Q: Which surface of the bacterial large ribosomal subunit protein bL21 does this nanobody cover?

Target: MFAIIKTGGKQYRAEAGVKLRVEKLEAEPGATVEFDALMLGGEQVVVGAPFVAGAKVVAEVVGHGKGKKVRVAKFKAKVHYRRNRGHRQPYTDILVKEIRA

Starting nanobody: QVQLQESGGGLVQPGGSLRLSCAASGFTFSDYSMSWVRQAPGEGREWVSSITDDGMIRYYADSVKGRFTIARDNVKNTLYLLMDSLKSDDTAVYYCARNSKDGYHEYDSWGQGTQVTVSS

In silico complex, binder last:
Amino acid sequence: MFAIIKTGGKQYRAEAGVKLRVEKLEAEPGATVEFDALMLGGEQVVVGAPFVAGAKVVAEVVGHGKGKKVRVAKFKAKVHYRRNRGHRQPYTDILVKEIRA
Amino acid sequence: QVQLQESGGGLVQPGGSLRLSCAASGFTFSDYSMSWVRQAPGEGREWVSSITDDGMIRYYADSVKGRFTIARDNVKNTLYLLMDSLKSDDTAVYYCARNSKDGYHEYDSWGQGTQVTVSS
């Protein structure tokens, strides 16, 4: 069984025992995070409106970091652009512990 | 003026339950993540739980997971903390806090706090 969760404007496929790298979450390593599920999949598919009632994904925060540097290239080169090079996307690694339906 | 007003604290025996409420006013409640933070006598403030603005994501400190449930009602502008299986270690003043939009574990507004005492 898997669930679709949404955080940081992105959707993720969660399964028990799977580690996910998501947009940075506001919690310290060792904290528990619960997500509402947009969808449950597996033997049967349940689609939320917008969430599947009573369903949640329970995960543990493993740690935080920053990804590879992302160079922000602005094609409006002749106008006010000069953005900071070396911006890194903050992320959080979570370990999915359980999907409750 | 942002106002956060906690209620529901009290004296309870170990293993008991309480529900804390925090009435919010003076801002658009549904635009902000909210948190519960507690302070035991003689100790610093300890983060307990947070909930995102839309309520889709809930966070718990390891010390309270499986026992406490955070919830919000964006129609009534109210934050809740449902506390079950209370232990003496949960004795503290519990504060409702509004998360800053600028940072992790940054709070820009606080309630007055409500006392929770777990004693036999």

A: It covers a strand and neighboring loop, roughly target Glu26 to Asp36, numbering each chain sequentially. Binder Met56, Arg58 and Tyr60, in and beside CDR2, form backbone hydrogen bonds with target Asp36, Glu34 and Thr32, while Tyr104 in CDR3 meets the loop. All structures and affinity changes here are computed, not measured.

Q: The first candidate changes binder methionine 56 to isoleucine, tyrosine 59 to phenylalanine and glycine 103 to asparagine. What happens?

A: In CDR2, Met56 touches target Phe51, and Tyr59 target Ala27 and Val33; in CDR3, Gly103 grazes target Glu26. Predicted affinity increases, and all three mutations are kept. Ile56 adds packing against target Asp36, Phe59 reaches target Leu25, and Asn103 makes no lasting contact. Better nonpolar packing may help, though no mutation is isolated.

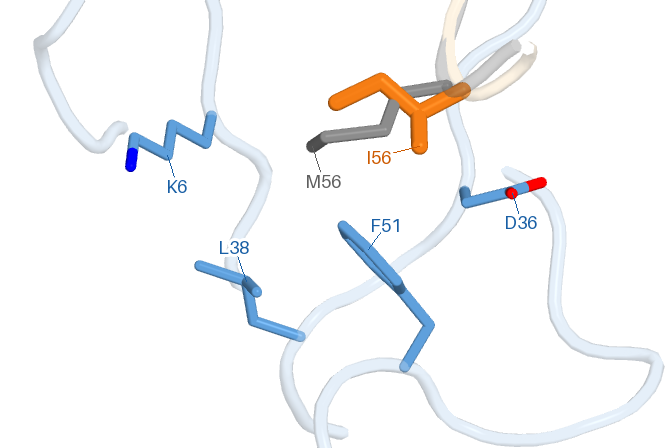
Methionine 56 to isoleucine, old side chain gray and new orange, with target Asp36 and Phe51 in blue. In every panel, a dashed line is a polar contact in that particular model; only those that persist from model to model count as bonds in the text.

Q: What about isoleucine 56 to leucine with tyrosine 104 to phenylalanine?

A: Ile56 lies against target Asp36 and Phe51, and Tyr104 against target Glu26. Predicted affinity decreases sharply. Those contacts persist, and binder Arg58 now sits near the similarly charged target Lys56. Repulsion may contribute, but the contacts hardly explain so large a loss.

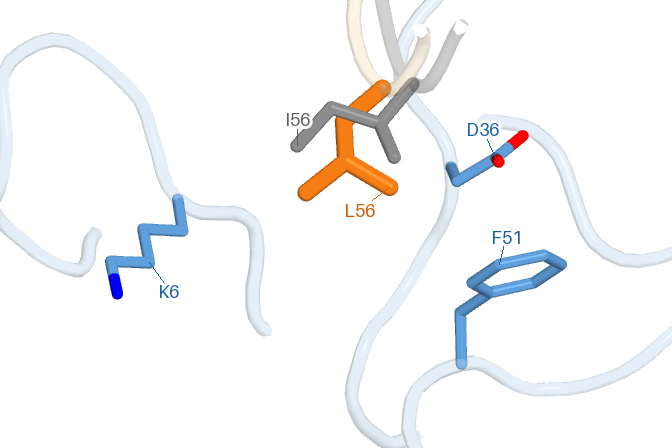
Isoleucine 56 to leucine, beside target Lys6, Asp36 and Phe51.

Q: And serine 33 to alanine, isoleucine 56 to methionine and phenylalanine 59 to tyrosine?

A: Ser33, in CDR1, has no stable partner; Ile56 touches target Asp36 and Phe51, and Phe59 target Leu25, Ala27 and Val33. A large decrease in predicted affinity follows. Ala33 gains nothing, while the reversions lose the added packing with target Asp36 and Leu25, a plausible cause. Binder Arg58 again approaches target Lys56.

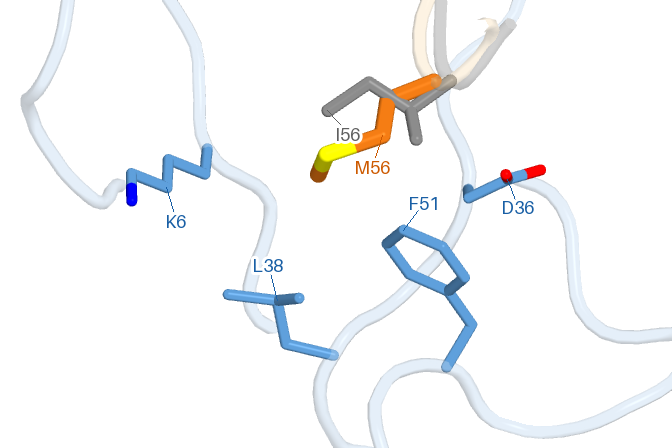
Isoleucine 56 to methionine, near target Asp36, Leu38 and Phe51.

Q: How about isoleucine 57 to serine, arginine 58 to asparagine and histidine 105 to tyrosine?

A: In CDR2, Ile57 rests on target Thr7 and Phe35, and Arg58 forms salt bridges with target Glu34 and Asp36. CDR3's His105 skims target Glu26 and Ala27. Predicted affinity decreases greatly, and the binder cannot be placed reliably. Losing both hydrophobic packing and charge pairing is a likely reason.

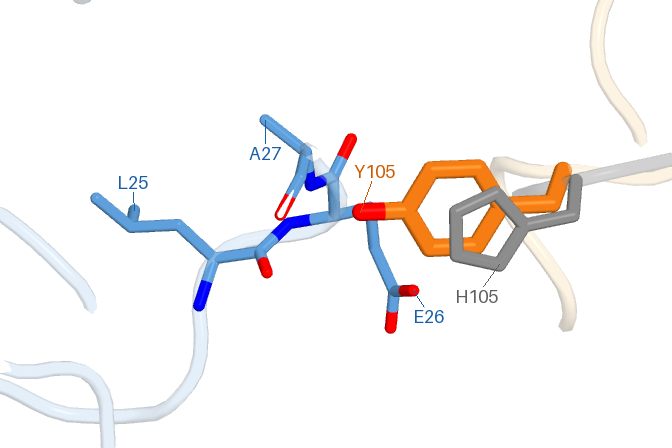
Histidine 105 to tyrosine, overlaid on the earlier pose near target Glu26 and Ala27.

Q: What does tyrosine 104 to proline do alone?

A: In the best design so far, Tyr104 touches only target Glu26. Predicted affinity is essentially unchanged, and tyrosine stays. Proline keeps that contact, suggesting the aromatic ring adds little in this design.

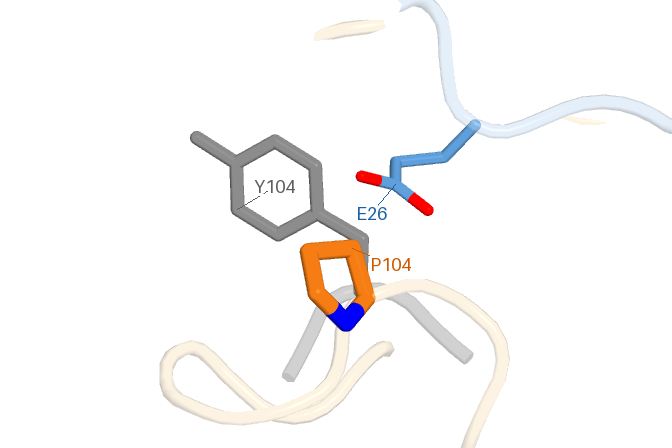
Tyrosine 104 to proline, beside target Glu26.

Q: What follows from isoleucine 57 to asparagine, arginine 58 to glycine and tyrosine 104 to histidine?

A: Ile57 contacts target Thr7 and Phe35, Arg58 target Glu34 and Asp36, and Tyr104 target Glu26. Predicted affinity decreases steeply, leaving no trustworthy arrangement. Polar asparagine probably suits the target's phenyl ring poorly, while glycine removes the charge and may loosen the paired backbone.

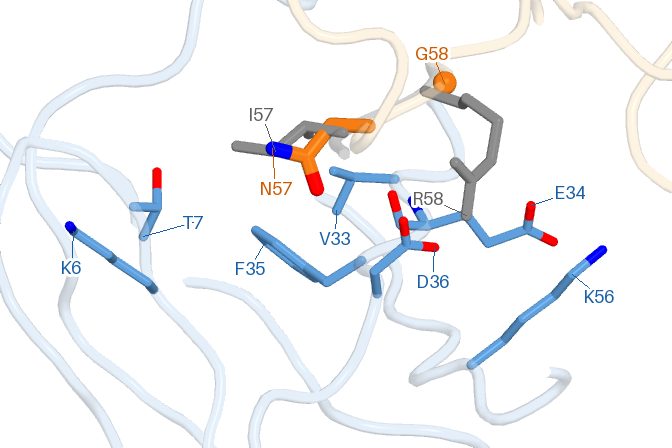
Arginine 58 to glycine and isoleucine 57 to asparagine, overlaid on the earlier pose near target Glu34, Phe35 and Asp36.

Q: And phenylalanine 59 to methionine with aspartate 102 to tyrosine?

A: Phe59 meets target Leu25, Ala27 and Val33; Asp102, in CDR3, has no consistent contact. This pair increases predicted affinity and carries forward. Met59 trades target Leu25 for Glu26, while Tyr102 finds no steady partner. Binder framework Trp47 now reaches target Ala27 and Glu28, and CDR3's Asn99 hydrogen-bonds to target Glu26. Flexible methionine may let the target loop settle closer, though Tyr102 could act indirectly.

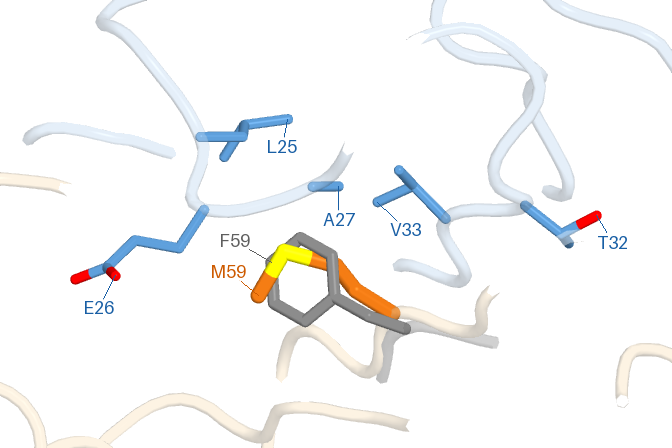
Phenylalanine 59 to methionine, among target Leu25, Glu26, Ala27 and Val33.

Q: What about isoleucine 56 to proline, arginine 58 to glutamine and asparagine 99 to leucine?

A: Ile56 bonds to the backbone of target Asp36, Arg58 pairs with the strand's two acids, and Asn99 bonds to target Glu26. There is a large decrease in predicted affinity, with no dependable placement. Proline lacks a backbone hydrogen to donate, glutamine lacks charge and leucine's side chain cannot hydrogen-bond, so each could contribute.

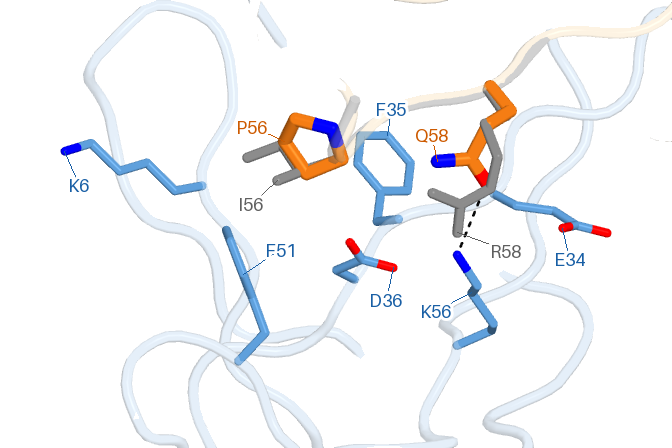
Arginine 58 to glutamine and isoleucine 56 to proline, near target Glu34, Asp36 and Phe51.

Q: How do isoleucine 57 to tyrosine, tyrosine 104 to lysine and histidine 105 to lysine fare?

A: Ile57 touches target Thr7 and Phe35. Tyr104 now lies along target Lys24 to Glu26, hydrogen-bonding to the target backbone at Leu25 and Ala27, and His105 meets target Glu26 and Ala27. Predicted affinity decreases sharply, and the complex becomes uncertain. Tyrosine may crowd position 57, and the lysines may repel target Lys24.

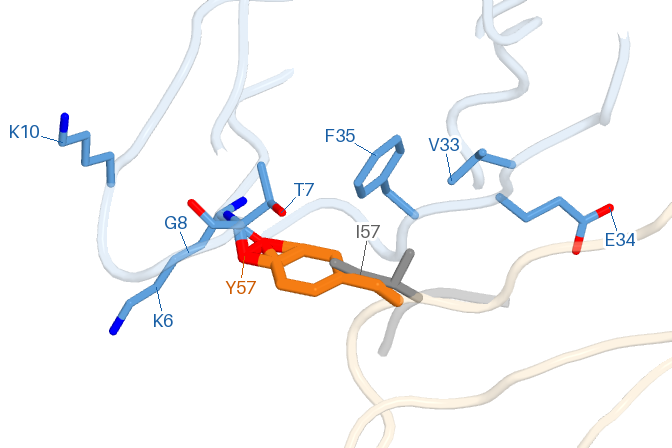
Isoleucine 57 to tyrosine, beside target Thr7 and Phe35.

Q: What do isoleucine 56 to leucine and tyrosine 104 to phenylalanine do in this background?

A: Ile56 touches target Asp36 and Phe51, while Tyr104 bonds to the target loop's backbone. Predicted affinity decreases. Leu56 keeps the same partners; Phe104 touches target Lys24, Glu26 and Pro90 but loses the hydrogen bonds. The missing hydroxyl may matter, although leucine could share responsibility.

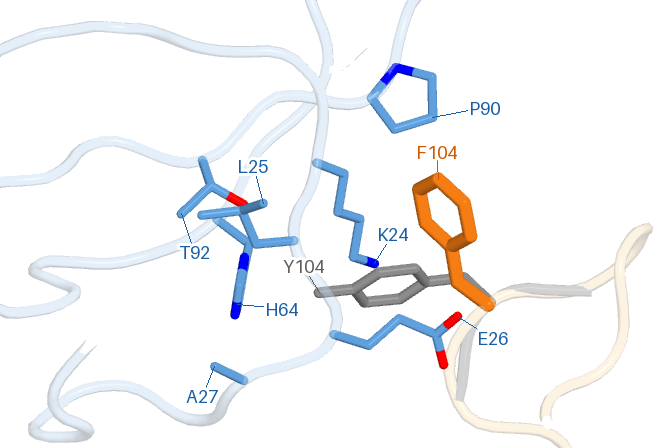
Tyrosine 104 to phenylalanine, near target Lys24, Glu26 and Pro90.

Q: And histidine 105 to isoleucine alone?

A: His105 rests against target Glu26 and Ala27, with a backbone hydrogen bond to the glutamate. The mutation decreases predicted affinity. Ile105 only brushes that glutamate, and binder Trp47 loses target Glu28, suggesting that a branched nonpolar side chain fits this acidic loop less well.

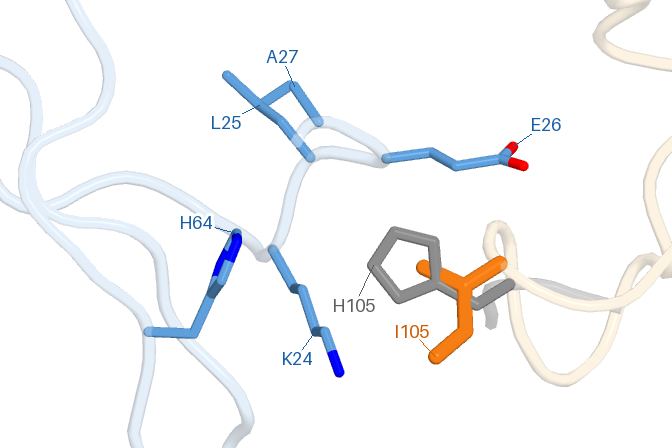
Histidine 105 to isoleucine, beside target Glu26 and Ala27.

Q: What about isoleucine 56 to alanine?

A: Ile56 contacts target Phe51 and Asp36, bonding to the latter's backbone. Predicted affinity increases, making this the best design so far. Alanine retains the same contacts, so they do not explain the gain; perhaps a smaller side chain eases backbone pairing.

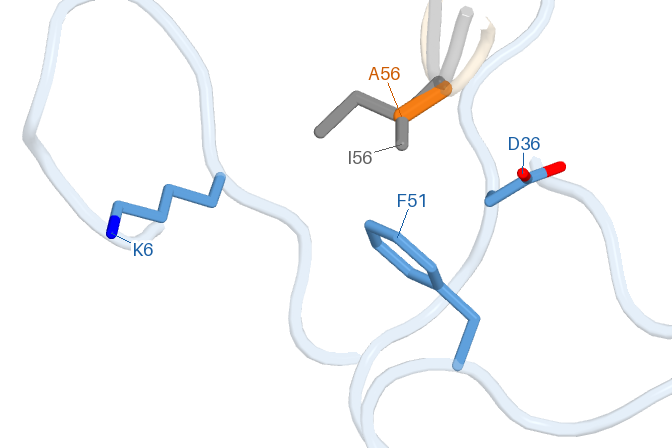
Isoleucine 56 to alanine, near target Asp36 and Phe51.

Q: What comes of alanine 56 to leucine, methionine 59 to tyrosine and tyrosine 104 to phenylalanine?

A: Ala56 touches target Asp36 and Phe51, and Met59 target Glu26, Ala27 and Val33; Tyr104 lines the loop and bonds to target Ala27. Predicted affinity decreases greatly, and no reliable pose emerges. Added bulk in CDR2 and the lost hydroxyl at 104 are possible causes.

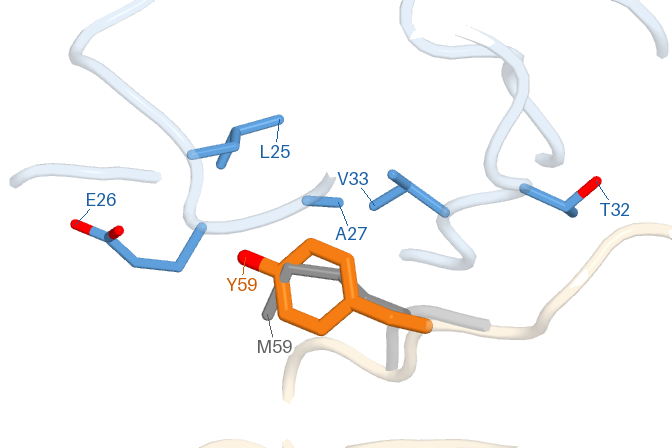
Methionine 59 to tyrosine, among target Glu26, Ala27 and Val33.

Q: And serine 35 to threonine with arginine 58 to lysine?

A: Ser35, in CDR1, has no regular partner; Arg58 bridges target Glu34 and Asp36. The result is a decrease in predicted affinity. Thr35 gains no contact. Lys58 keeps the backbone bond but loses both salt bridges and sits near target Lys56, so positive charge alone seems insufficient. Target Glu26 also loses its bond with binder Asn99, while gaining one with binder His105.

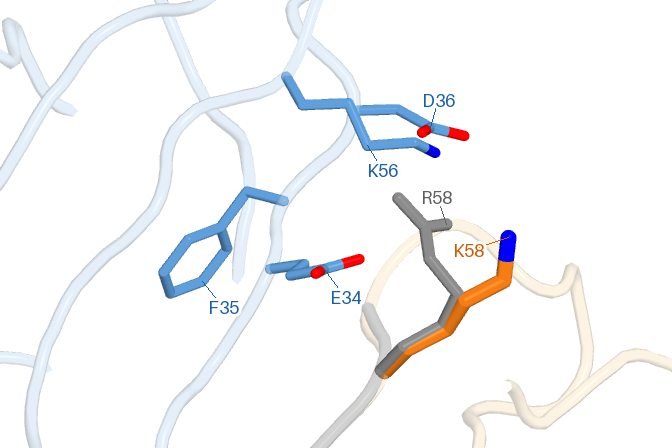
Arginine 58 to lysine, near target Glu34, Asp36 and Lys56.

Q: How about arginine 58 to isoleucine, asparagine 99 to arginine and tyrosine 104 to isoleucine?

A: Arg58 pairs with the strand's acids, Asn99 bonds to target Glu26, and Tyr104 lines the target loop. Predicted affinity decreases steeply. Ile58 retains only the backbone bond, and Ile104 scarcely reaches the loop. Arg99 gains a salt bridge with target Glu26, apparently too little to compensate.

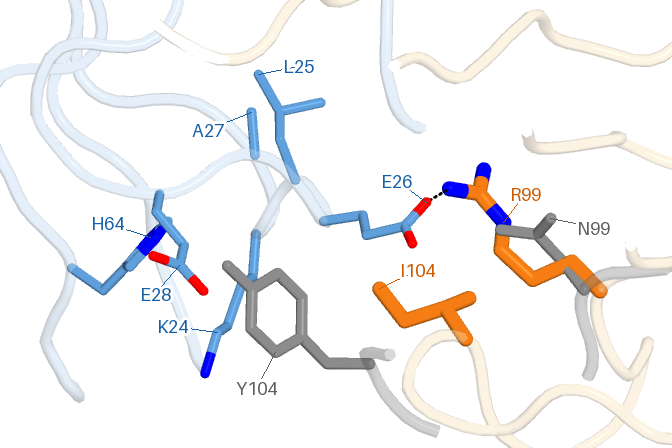
Tyrosine 104 to isoleucine and asparagine 99 to arginine, near target Lys24 and Glu26.

Q: What about alanine 56 to valine with arginine 58 to tryptophan?

A: Ala56 sits against target Asp36 and Phe51, and Arg58 bridges target Glu34 and Asp36. Predicted affinity shows a large decrease, and the binder's position is unresolved. Tryptophan cannot form those salt bridges, and both larger residues may crowd the strand.

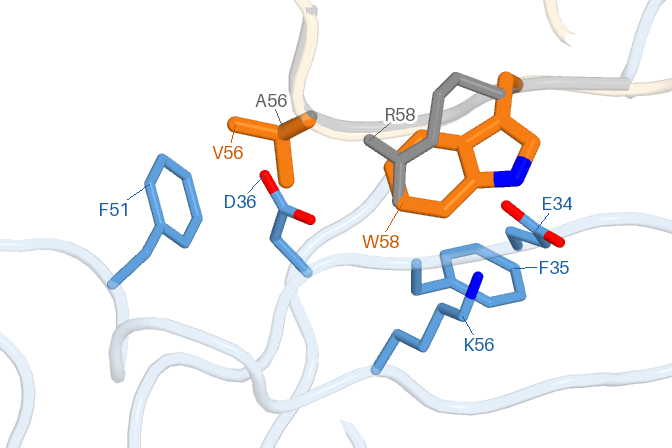
Arginine 58 to tryptophan and alanine 56 to valine, overlaid on the earlier pose near target Glu34, Asp36 and Phe51.

Q: Which design is best overall?

A: It is this one: QVQLQESGGGLVQPGGSLRLSCAASGFTFSDYSMSWVRQAPGEGREWVSSITDDGAIRMYADSVKGRFTIARDNVKNTLYLLMDSLKSDDTAVYYCARNSKYNYHEYDSWGQGTQVTVSS

It carries methionine 56 to alanine, tyrosine 59 to methionine, aspartate 102 to tyrosine and glycine 103 to asparagine. Predicted affinity increases greatly over the start, and the interface is modelled with confidence.

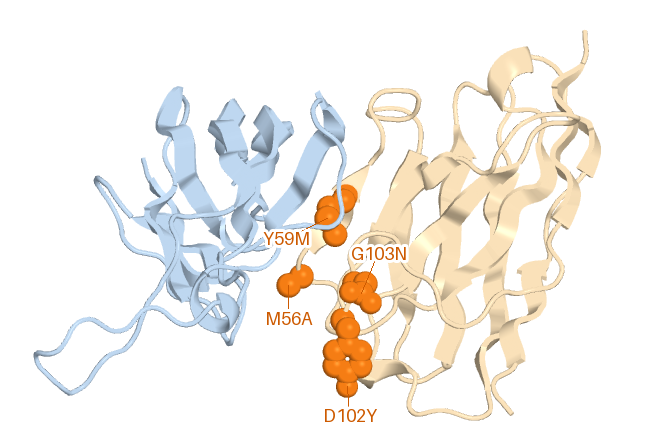
The final complex, target pale blue and binder pale orange, with side chains that differ from the start as orange spheres.

Q: What does this target want from a binder?

A: The predictions favor backbone pairing with the target strand through binder positions 56, 58 and 60. Along it, they favor small alanine at 56, hydrophobic isoleucine at 57 against target Phe35, arginine at 58 for target Glu34 and Asp36, and flexible methionine at 59. At the target loop, they favor packing from binder Trp47 and His105, and hydrogen bonds from binder Asn99 and Tyr104, although proline at 104 is tolerated in an earlier design.

They disfavor isoleucine at 105 and every combination here that replaces Ile57 or Arg58 or pairs Leu56 with Phe104. Only the preferences at 56 and 105 rest on single mutations; the others are inferred from contacts and combined changes.